Student: The target is a Gcn5-related N-acetyltransferase (GNAT) domain from Eubacteriales: MQIIKLTNEYKEEVFRMMKVFYASSAVIHKSSDAILTQDIDDCISDNPFIEGYVLKENDSVIGYSMISKNYTTEYGGLCIWIEDLYFKEKARGKGYASVYFKFLEDTYREAVRFKLQVEMENTSAIEAYHKSGYGMSEYRLMTKEMDKN

The starting design is a 68-residue minibinder: MSEVEREIYRAILFQLGGNKELAREILEAAVAAVGDEEKAKAAAEKYQSYINPNIFMRRYEELVKASQ

This is the structural model for those sequences.
Amino acid sequence: MQIIKLTNEYKEEVFRMMKVFYASSAVIHKSSDAILTQDIDDCISDNPFIEGYVLKENDSVIGYSMISKNYTTEYGGLCIWIEDLYFKEKARGKGYASVYFKFLEDTYREAVRFKLQVEMENTSAIEAYHKSGYGMSEYRLMTKEMDKN
Amino acid sequence: MSEVEREIYRAILFQLGGNKELAREILEAAVAAVGDEEKAKAAAEKYQSYINPNIFMRRYEELVKASQ
């Protein structure tokens, strides 16, 4: 599997994959098309808080990922949050998630923590993430949604 | 290291979350390509997993301008 930075060449295909991903049970909040487009544009920019990736098998796009970066004071360093990880159906079950996690660890070698969210009903994903060294967090997240002015 | 090189290094380093070895490698590839745009394009493609090729070429052009 090849992993490359999201560029303008892939914008339309990544947008189509995002529409599928955000419509799925993997995503609770159904973000607008404007938000998804903004996410892609920020991933193409030099915005330091977000990065986007295109996942390829040979010359075929098979998925995408988006990450955010923050400081975690509890662990004293960089935290990488895997916001989106999506594979087309034909690319599933090939161990590509593990290849992607390894790529992130090698790229962000100074990171002290990696985070992701998974639905509790998604037992196959949880098992795969456990094999990659992820564990369930003991904290619960509390959120407040703000209206943009 | 020149001031321009140092500033480019810091920008790449920040984008890579503090990966000093990778940031240095990318900077060195850009510096080595000064005077050879085809070499710069090849380096942009080589590192396209870590830095957007358009951003790499923008950093490269900053190095070229500073070398004049």
């Amino acid at each position: 599997m090849q992993i490359i930075k999201l560029t303008n060449e892939y914008k339309e295909e990544v947008f189509r994959m995002m529409k599928v991903f955000y419509a799925s049970s993997a995503v609770i909040h159904k973000s607008s098309d404007a938000i998804l487009t903004q996410d892609i544009d920020d991933c193409i920019s030099d915005n330091p808080f977000i990065e986007g990736y295109v996942l390829k098998e040979n010359d075929s796009v098979i998925g995408y990922s988006m990450i955010s970066k923050n400081y975690t004071t509890e662990y004293g360093g960089l935290c990488i949050w895997i916001e989106d990880l999506y594979f087309k159906e034909k690319a599933r079950g090939k161990g590509y998630a593990s290849v992607y996690f390894k790529f992130l660890e090698d790229t962000y070698r100074e990171a002290v923590r990696f985070k992701l969210q998974v639905e509790m009903e998604n037992t196959s994903a949880i098992e795969a993430y456990h094999k990659s060294g992820y564990g369930m967090s003991e904290y619960r997240l509390m959120t407040k949604e703000m209206d943009k002015n | 290291m020149s001031e321009v090189e140092r500033e480019i290094y810091r920008a790449i380093l920040f984008q890579l979350g503090g990966n000093k070895e990778l940031a240095r490698e990318i900077l060195e590839a850009a510096v080595a390509a000064v005077g050879d745009e085809e070499k710069a394009k090849a380096a942009a493609e080589k590192y396209q997993s870590y830095i957007n090729p358009n951003i790499f070429m923008r950093r490269y052009e900053e190095l070229v301008k500073a070398s004049q």

Where do they meet?

Tutor: Binder loop residues Q48, S49 and Y50 lie against the target's I3–K5 strand and its helix bearing F103 and T107. The binder's first helix meets target P48 and K69, its second R109, and its fourth D46. All structures and effects here are computed predictions, unconfirmed by experiment. Each mutant is compared with the parent sequence, the best design so far.

Student: Is the S49→F mutant a tighter or a looser binder?

Tutor: Looser, by prediction. Binder S49 hydrogen-bonds to the backbone of target I3 and rests against F103. Phenylalanine lacks the hydroxyl and may be too bulky, though the mutant has no reliable pose to show this.

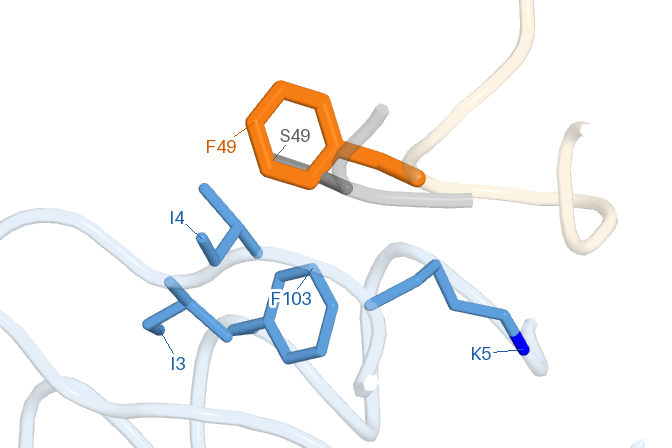
S49→F, with the old side chain gray, the new one orange, and target I3, I4, K5 and F103 blue. Each close-up shows one of several predicted models, with close polar atoms joined by dashes; the text follows the consensus of the predictions, so the two can differ.

Student: Rate G18→K with Y50→W as positive, negative or null for affinity.

Tutor: Negative, as modelled. Binder G18 grazes target E110, while Y50 lies against F103 and T107. Either larger side chain could disturb its loop, but the mutant's placement is uncertain.

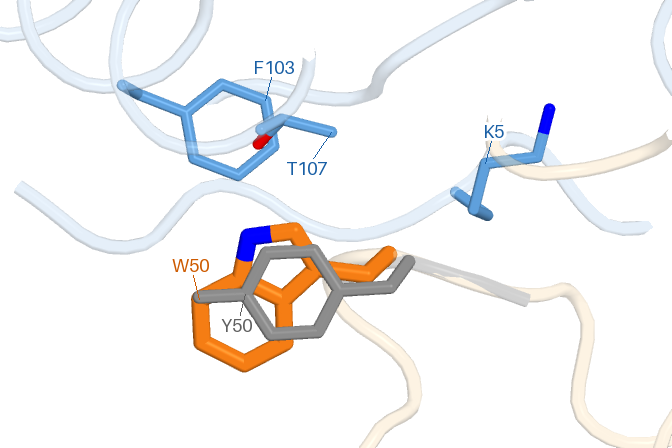
Y50→W overlaid on the parent's pose, beside target K5, F103 and T107.

Student: Does binding get worse or better with F14→N plus E21→L?

Tutor: Worse, the prediction says. The changes remove the ring covering target P48 and the charge pairing with target R109. Either loss could matter, and no dependable pose emerges.

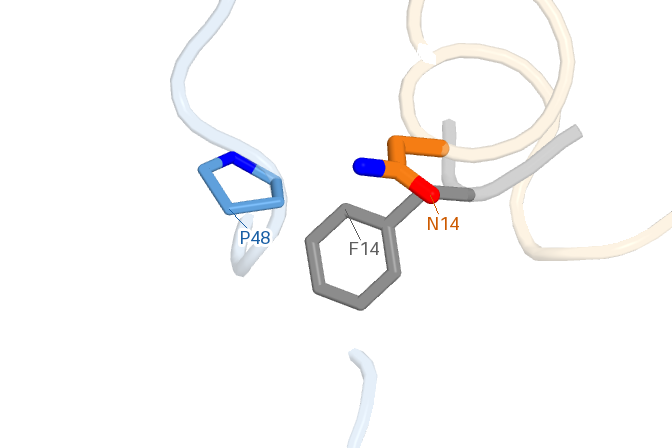
F14→N overlaid on the parent's pose, beside target P48.

Student: Is binding worse or better with V31→I?

Tutor: Neither; predicted binding is about the same, so the parent stays. Neither side chain at this second-helix position steadily touches the target. Binder Q15 gains contact with target D46, without evident benefit.

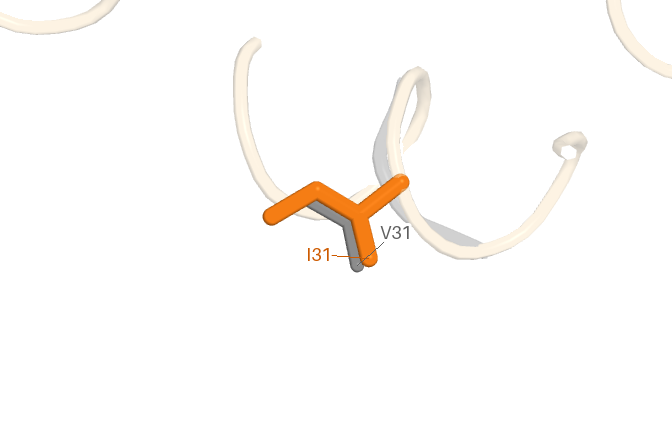
V31→I, with no target residue close enough to draw.

Student: Is the E21→Y mutant tighter or looser?

Tutor: It is predicted to be looser, with no trustworthy pose. Binder E21, in the second helix, forms a salt bridge with target R109. Neutral tyrosine cannot, which suggests the charge matters.

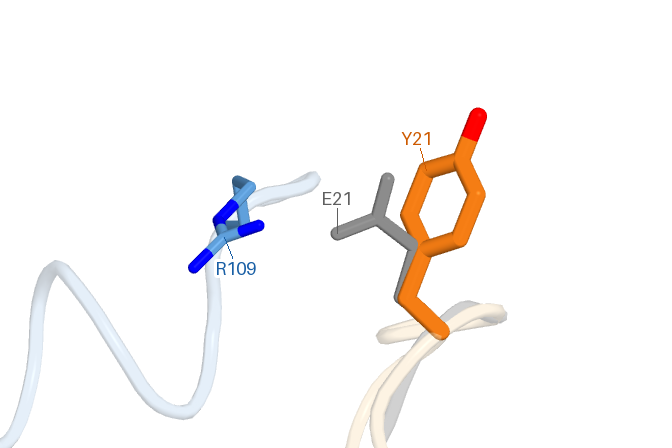
E21→Y overlaid on the parent's pose, beside target R109.

Student: How do G17→F and S49→F together rate for affinity?

Tutor: Negative, as computed, and the binding mode is unresolved. Binder loop residue G17 brushes target L78, Y108 and E110, where a ring may not fit. But S49→F, which removes the hydroxyl bonding to target I3, is already unfavorable alone, so G17→F's share is unknown.

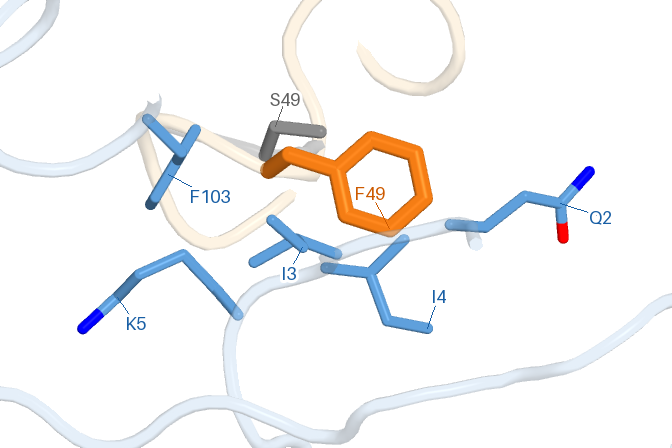
S49→F overlaid on the parent's pose, beside target I3, I4, K5 and F103.

Student: Can you tell me whether binding gets worse or better with L16→W?

Tutor: Worse is the expectation. Binder L16, in the first helix, only skims target T107 and Y108. Tryptophan might crowd them or the binder's own fold; the pose is too uncertain to tell.

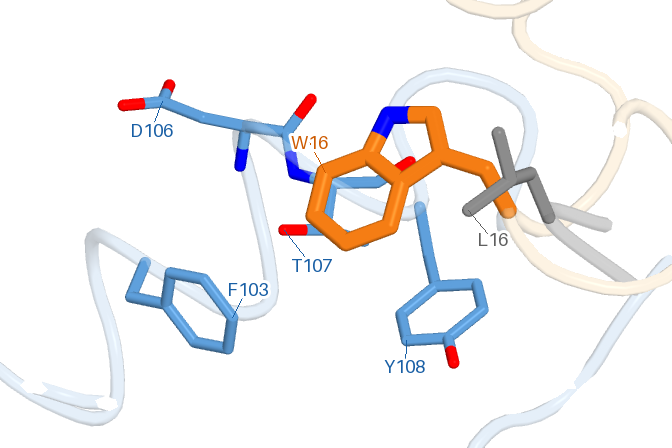
L16→W overlaid on the parent's pose, beside target F103, D106, T107 and Y108.

Student: Is binding worse or better with G17→R?

Tutor: Worse, as predicted, with no settled pose. Glycine sits lightly against target L78, Y108 and E110. Arginine may need more room, or restrict a loop shape that glycine allows.

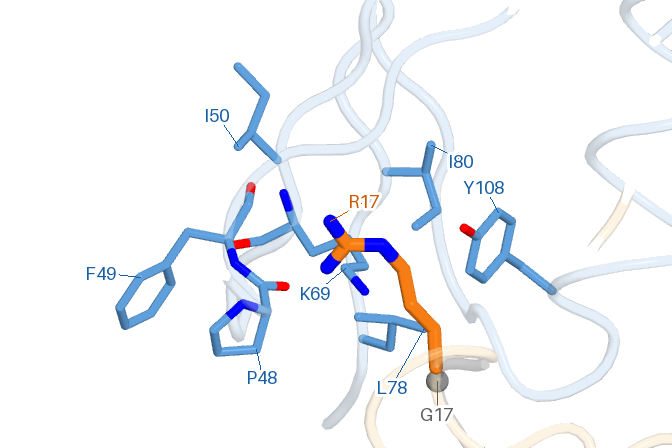
G17→R overlaid on the parent's pose, near target P48, K69, L78 and Y108.

Student: Is I55→T tighter or looser than the parent sequence?

Tutor: Tighter, by prediction, and it becomes the parent. In the fourth helix, isoleucine leans on target D46, whereas threonine hydrogen-bonds to it. A hydroxyl plausibly suits that carboxylate better than a hydrocarbon does, although binder N52 loses its bond to the backbone of target L6.

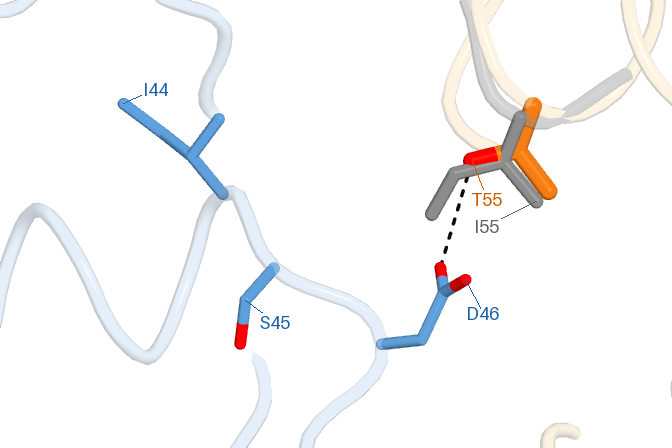
I55→T beside target I44, S45 and D46.

Student: Rate Q15→K for affinity.

Tutor: Positive, as modelled, and it is carried forward. In the current parent, this first-helix glutamine hydrogen-bonds to target E51 and, through its backbone, to K69. Lysine keeps the K69 bond, forms a salt bridge with E51, and adds hydrogen bonds to target Y108 and the N47 backbone. These gains seem to outweigh having K69's positive charge nearby.

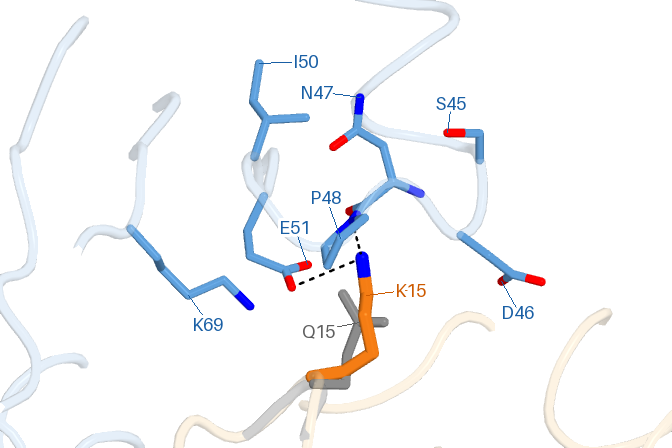
Q15→K among target S45, D46, N47, E51 and K69.

Student: Does binding get worse or better with K15→H plus N19→H?

Tutor: Far worse, the prediction says, with no reliable placement. Histidine, shorter and mostly neutral, probably cannot replace lysine at target E51. Binder loop residue N19 bonds to the backbones of target D106 and T107 and touches R109, so its replacement may also contribute.

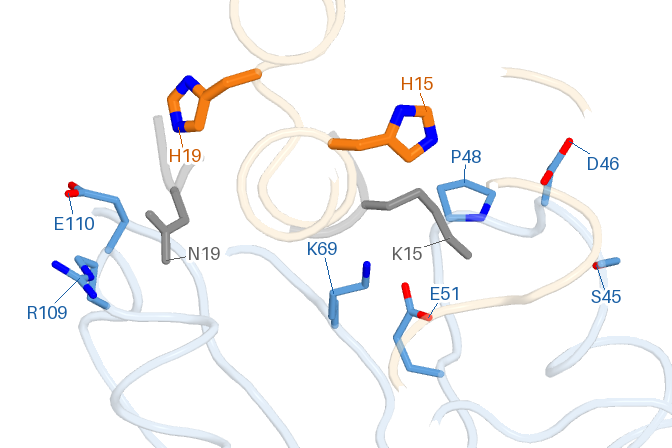
K15→H and N19→H overlaid on the parent's pose, near target D46, E51, K69 and R109.

Student: Is binding worse or better with E37→P?

Tutor: Neither; computed binding is essentially unchanged, and the parent stays. This third-helix position makes no lasting target contact with either residue.

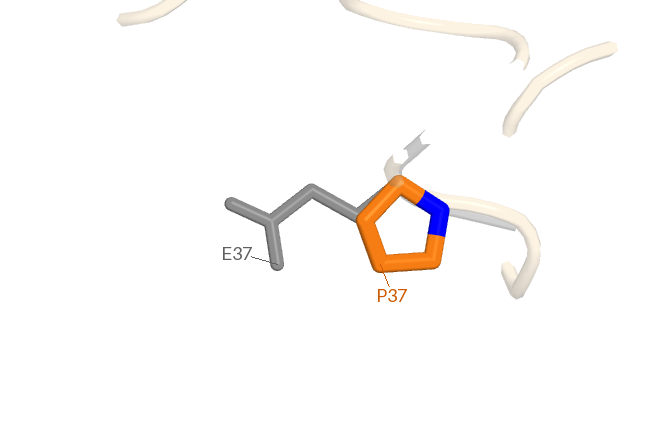
E37→P, with no target residue close enough to draw.

Student: Is the mutant with K15→L and T55→V tighter or looser?

Tutor: Far looser, by prediction, and its pose is uncertain. Leucine cannot form lysine's salt bridge with target E51, and valine lacks threonine's hydroxyl. Binder T55 only grazes target D46 in this parent, making the lysine the likelier loss, but the changes are not separated.

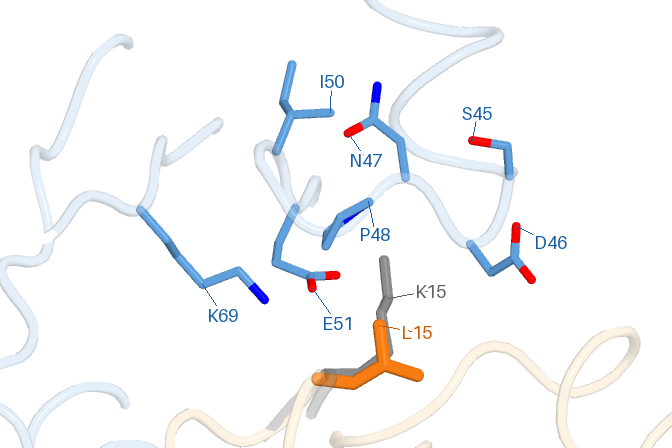
K15→L among target S45, D46, N47, E51 and K69.

Student: Rate Q48→I with N52→V for affinity.

Tutor: Strongly negative, as computed. Isoleucine keeps glutamine's contact with target I4 and its backbone pairing with K5. Valine settles against target K5, which asparagine only brushes. Binder K15 loses its backbone bond to target Y108, but the contacts hardly explain so large a drop.

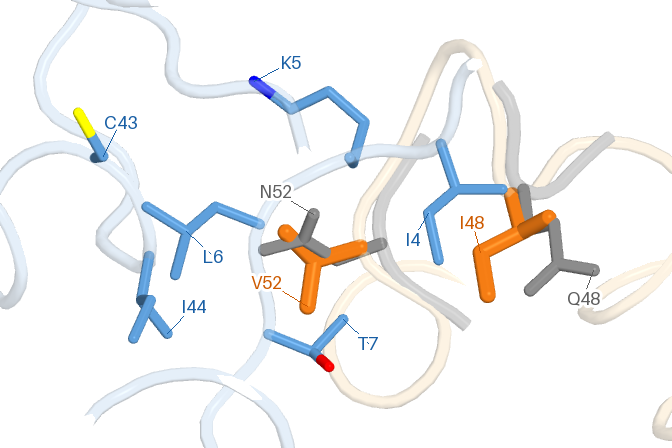
Q48→I and N52→V beside target I4, K5, L6, T7 and I44.

Student: Does binding get worse or better with F14→V plus E37→P?

Tutor: Better, the prediction says, and both enter the parent. Valine touches target P48 as phenylalanine does, while P37 has no steady target contact. Binder K15 gains bonds to the backbones of target S45 and I50 and escapes K69's charge, though binder N19 loses its bond to D106. Since E37→P alone is neutral, F14→V probably drives the gain, perhaps by letting the neighboring lysine seat better.

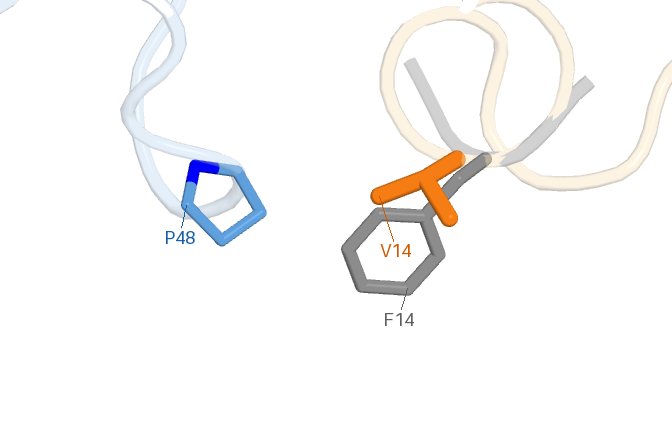
F14→V beside target P48.

Student: Is binding worse or better with R58→A?

Tutor: Worse, as modelled. Binder R58, in the fourth helix, forms a salt bridge with target D46, and alanine makes no steady contact. Binder N19 regains its bond to target D106, apparently too little to compensate.

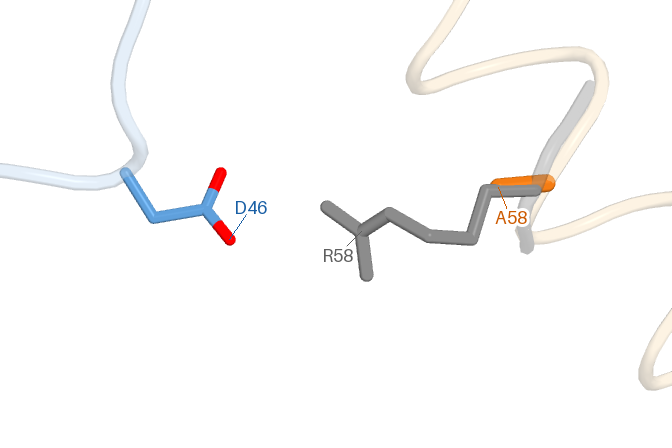
R58→A beside target D46.

Student: Is the R59→F mutant tighter or looser?

Tutor: Looser, by prediction. This neighboring arginine only skims target D46, and phenylalanine loses that contact, while binder N19 again recovers its D106 bond. Positive charge near D46 may help even without a salt bridge.

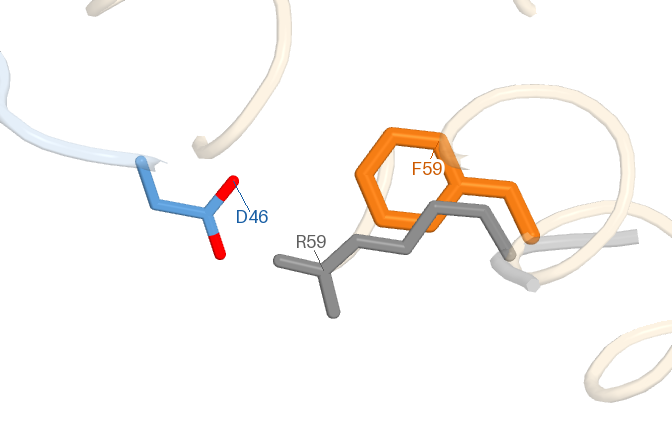
R59→F beside target D46.

Student: Rate G17→Q for affinity.

Tutor: Strongly negative, as predicted. Where glycine makes only glancing contact, glutamine presses against target K69, L78 and Y108. Binder K15, however, loses its bonds to target I50 and Y108 and sits near K69's charge again. The added bulk seems to displace the lysine.

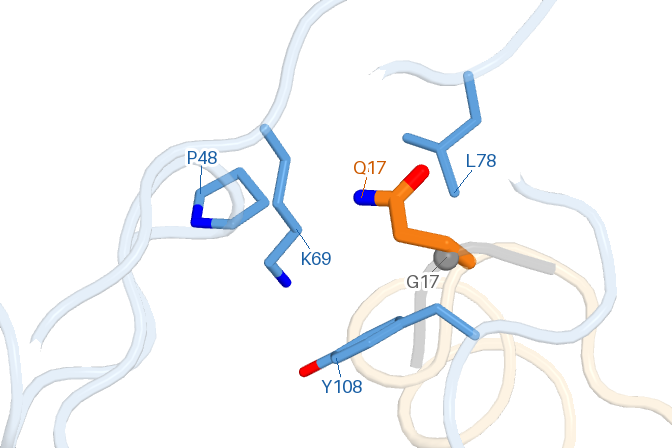
G17→Q beside target P48, K69, L78 and Y108.

Student: Which design is best overall?

Tutor: The one carrying F14→V, Q15→K, E37→P and I55→T. It is predicted to bind far better than the start, with a confidently modelled interface: MSEVEREIYRAILVKLGGNKELAREILEAAVAAVGDPEKAKAAAEKYQSYINPNTFMRRYEELVKASQ

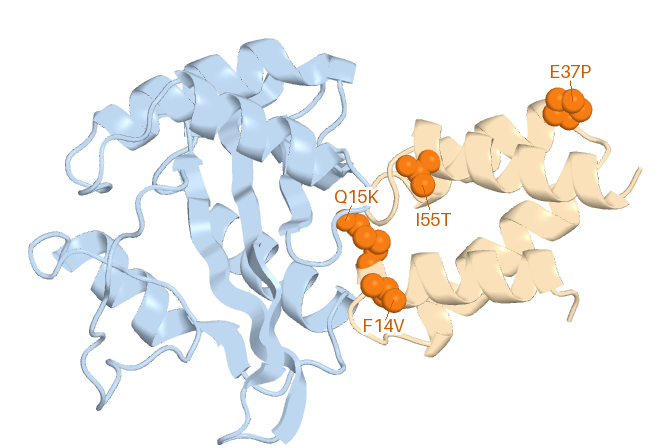
The final complex, with the target pale blue, the binder pale orange and the changed side chains as orange spheres.

Student: What does this target want from a binder?

Tutor: The predictions favor complementary charges: lysine at binder position 15 for target E51 and the nearby backbone, arginines at 58 and 59 near target D46, and glutamate at 21 for target R109. They prefer threonine to isoleucine at 55, and probably compact valine to phenylalanine at 14, against target P48.

They also favor keeping the binder's loops: serine at 49 for the backbone of target I3 and, less certainly because they change only in pairs, N19 and Y50 at target T107 and Q48 along I4 and K5. They disfavor removing those charges or adding bulk at 16, 49 and especially 17, where glycine fares best even though a larger residue can touch more of the target.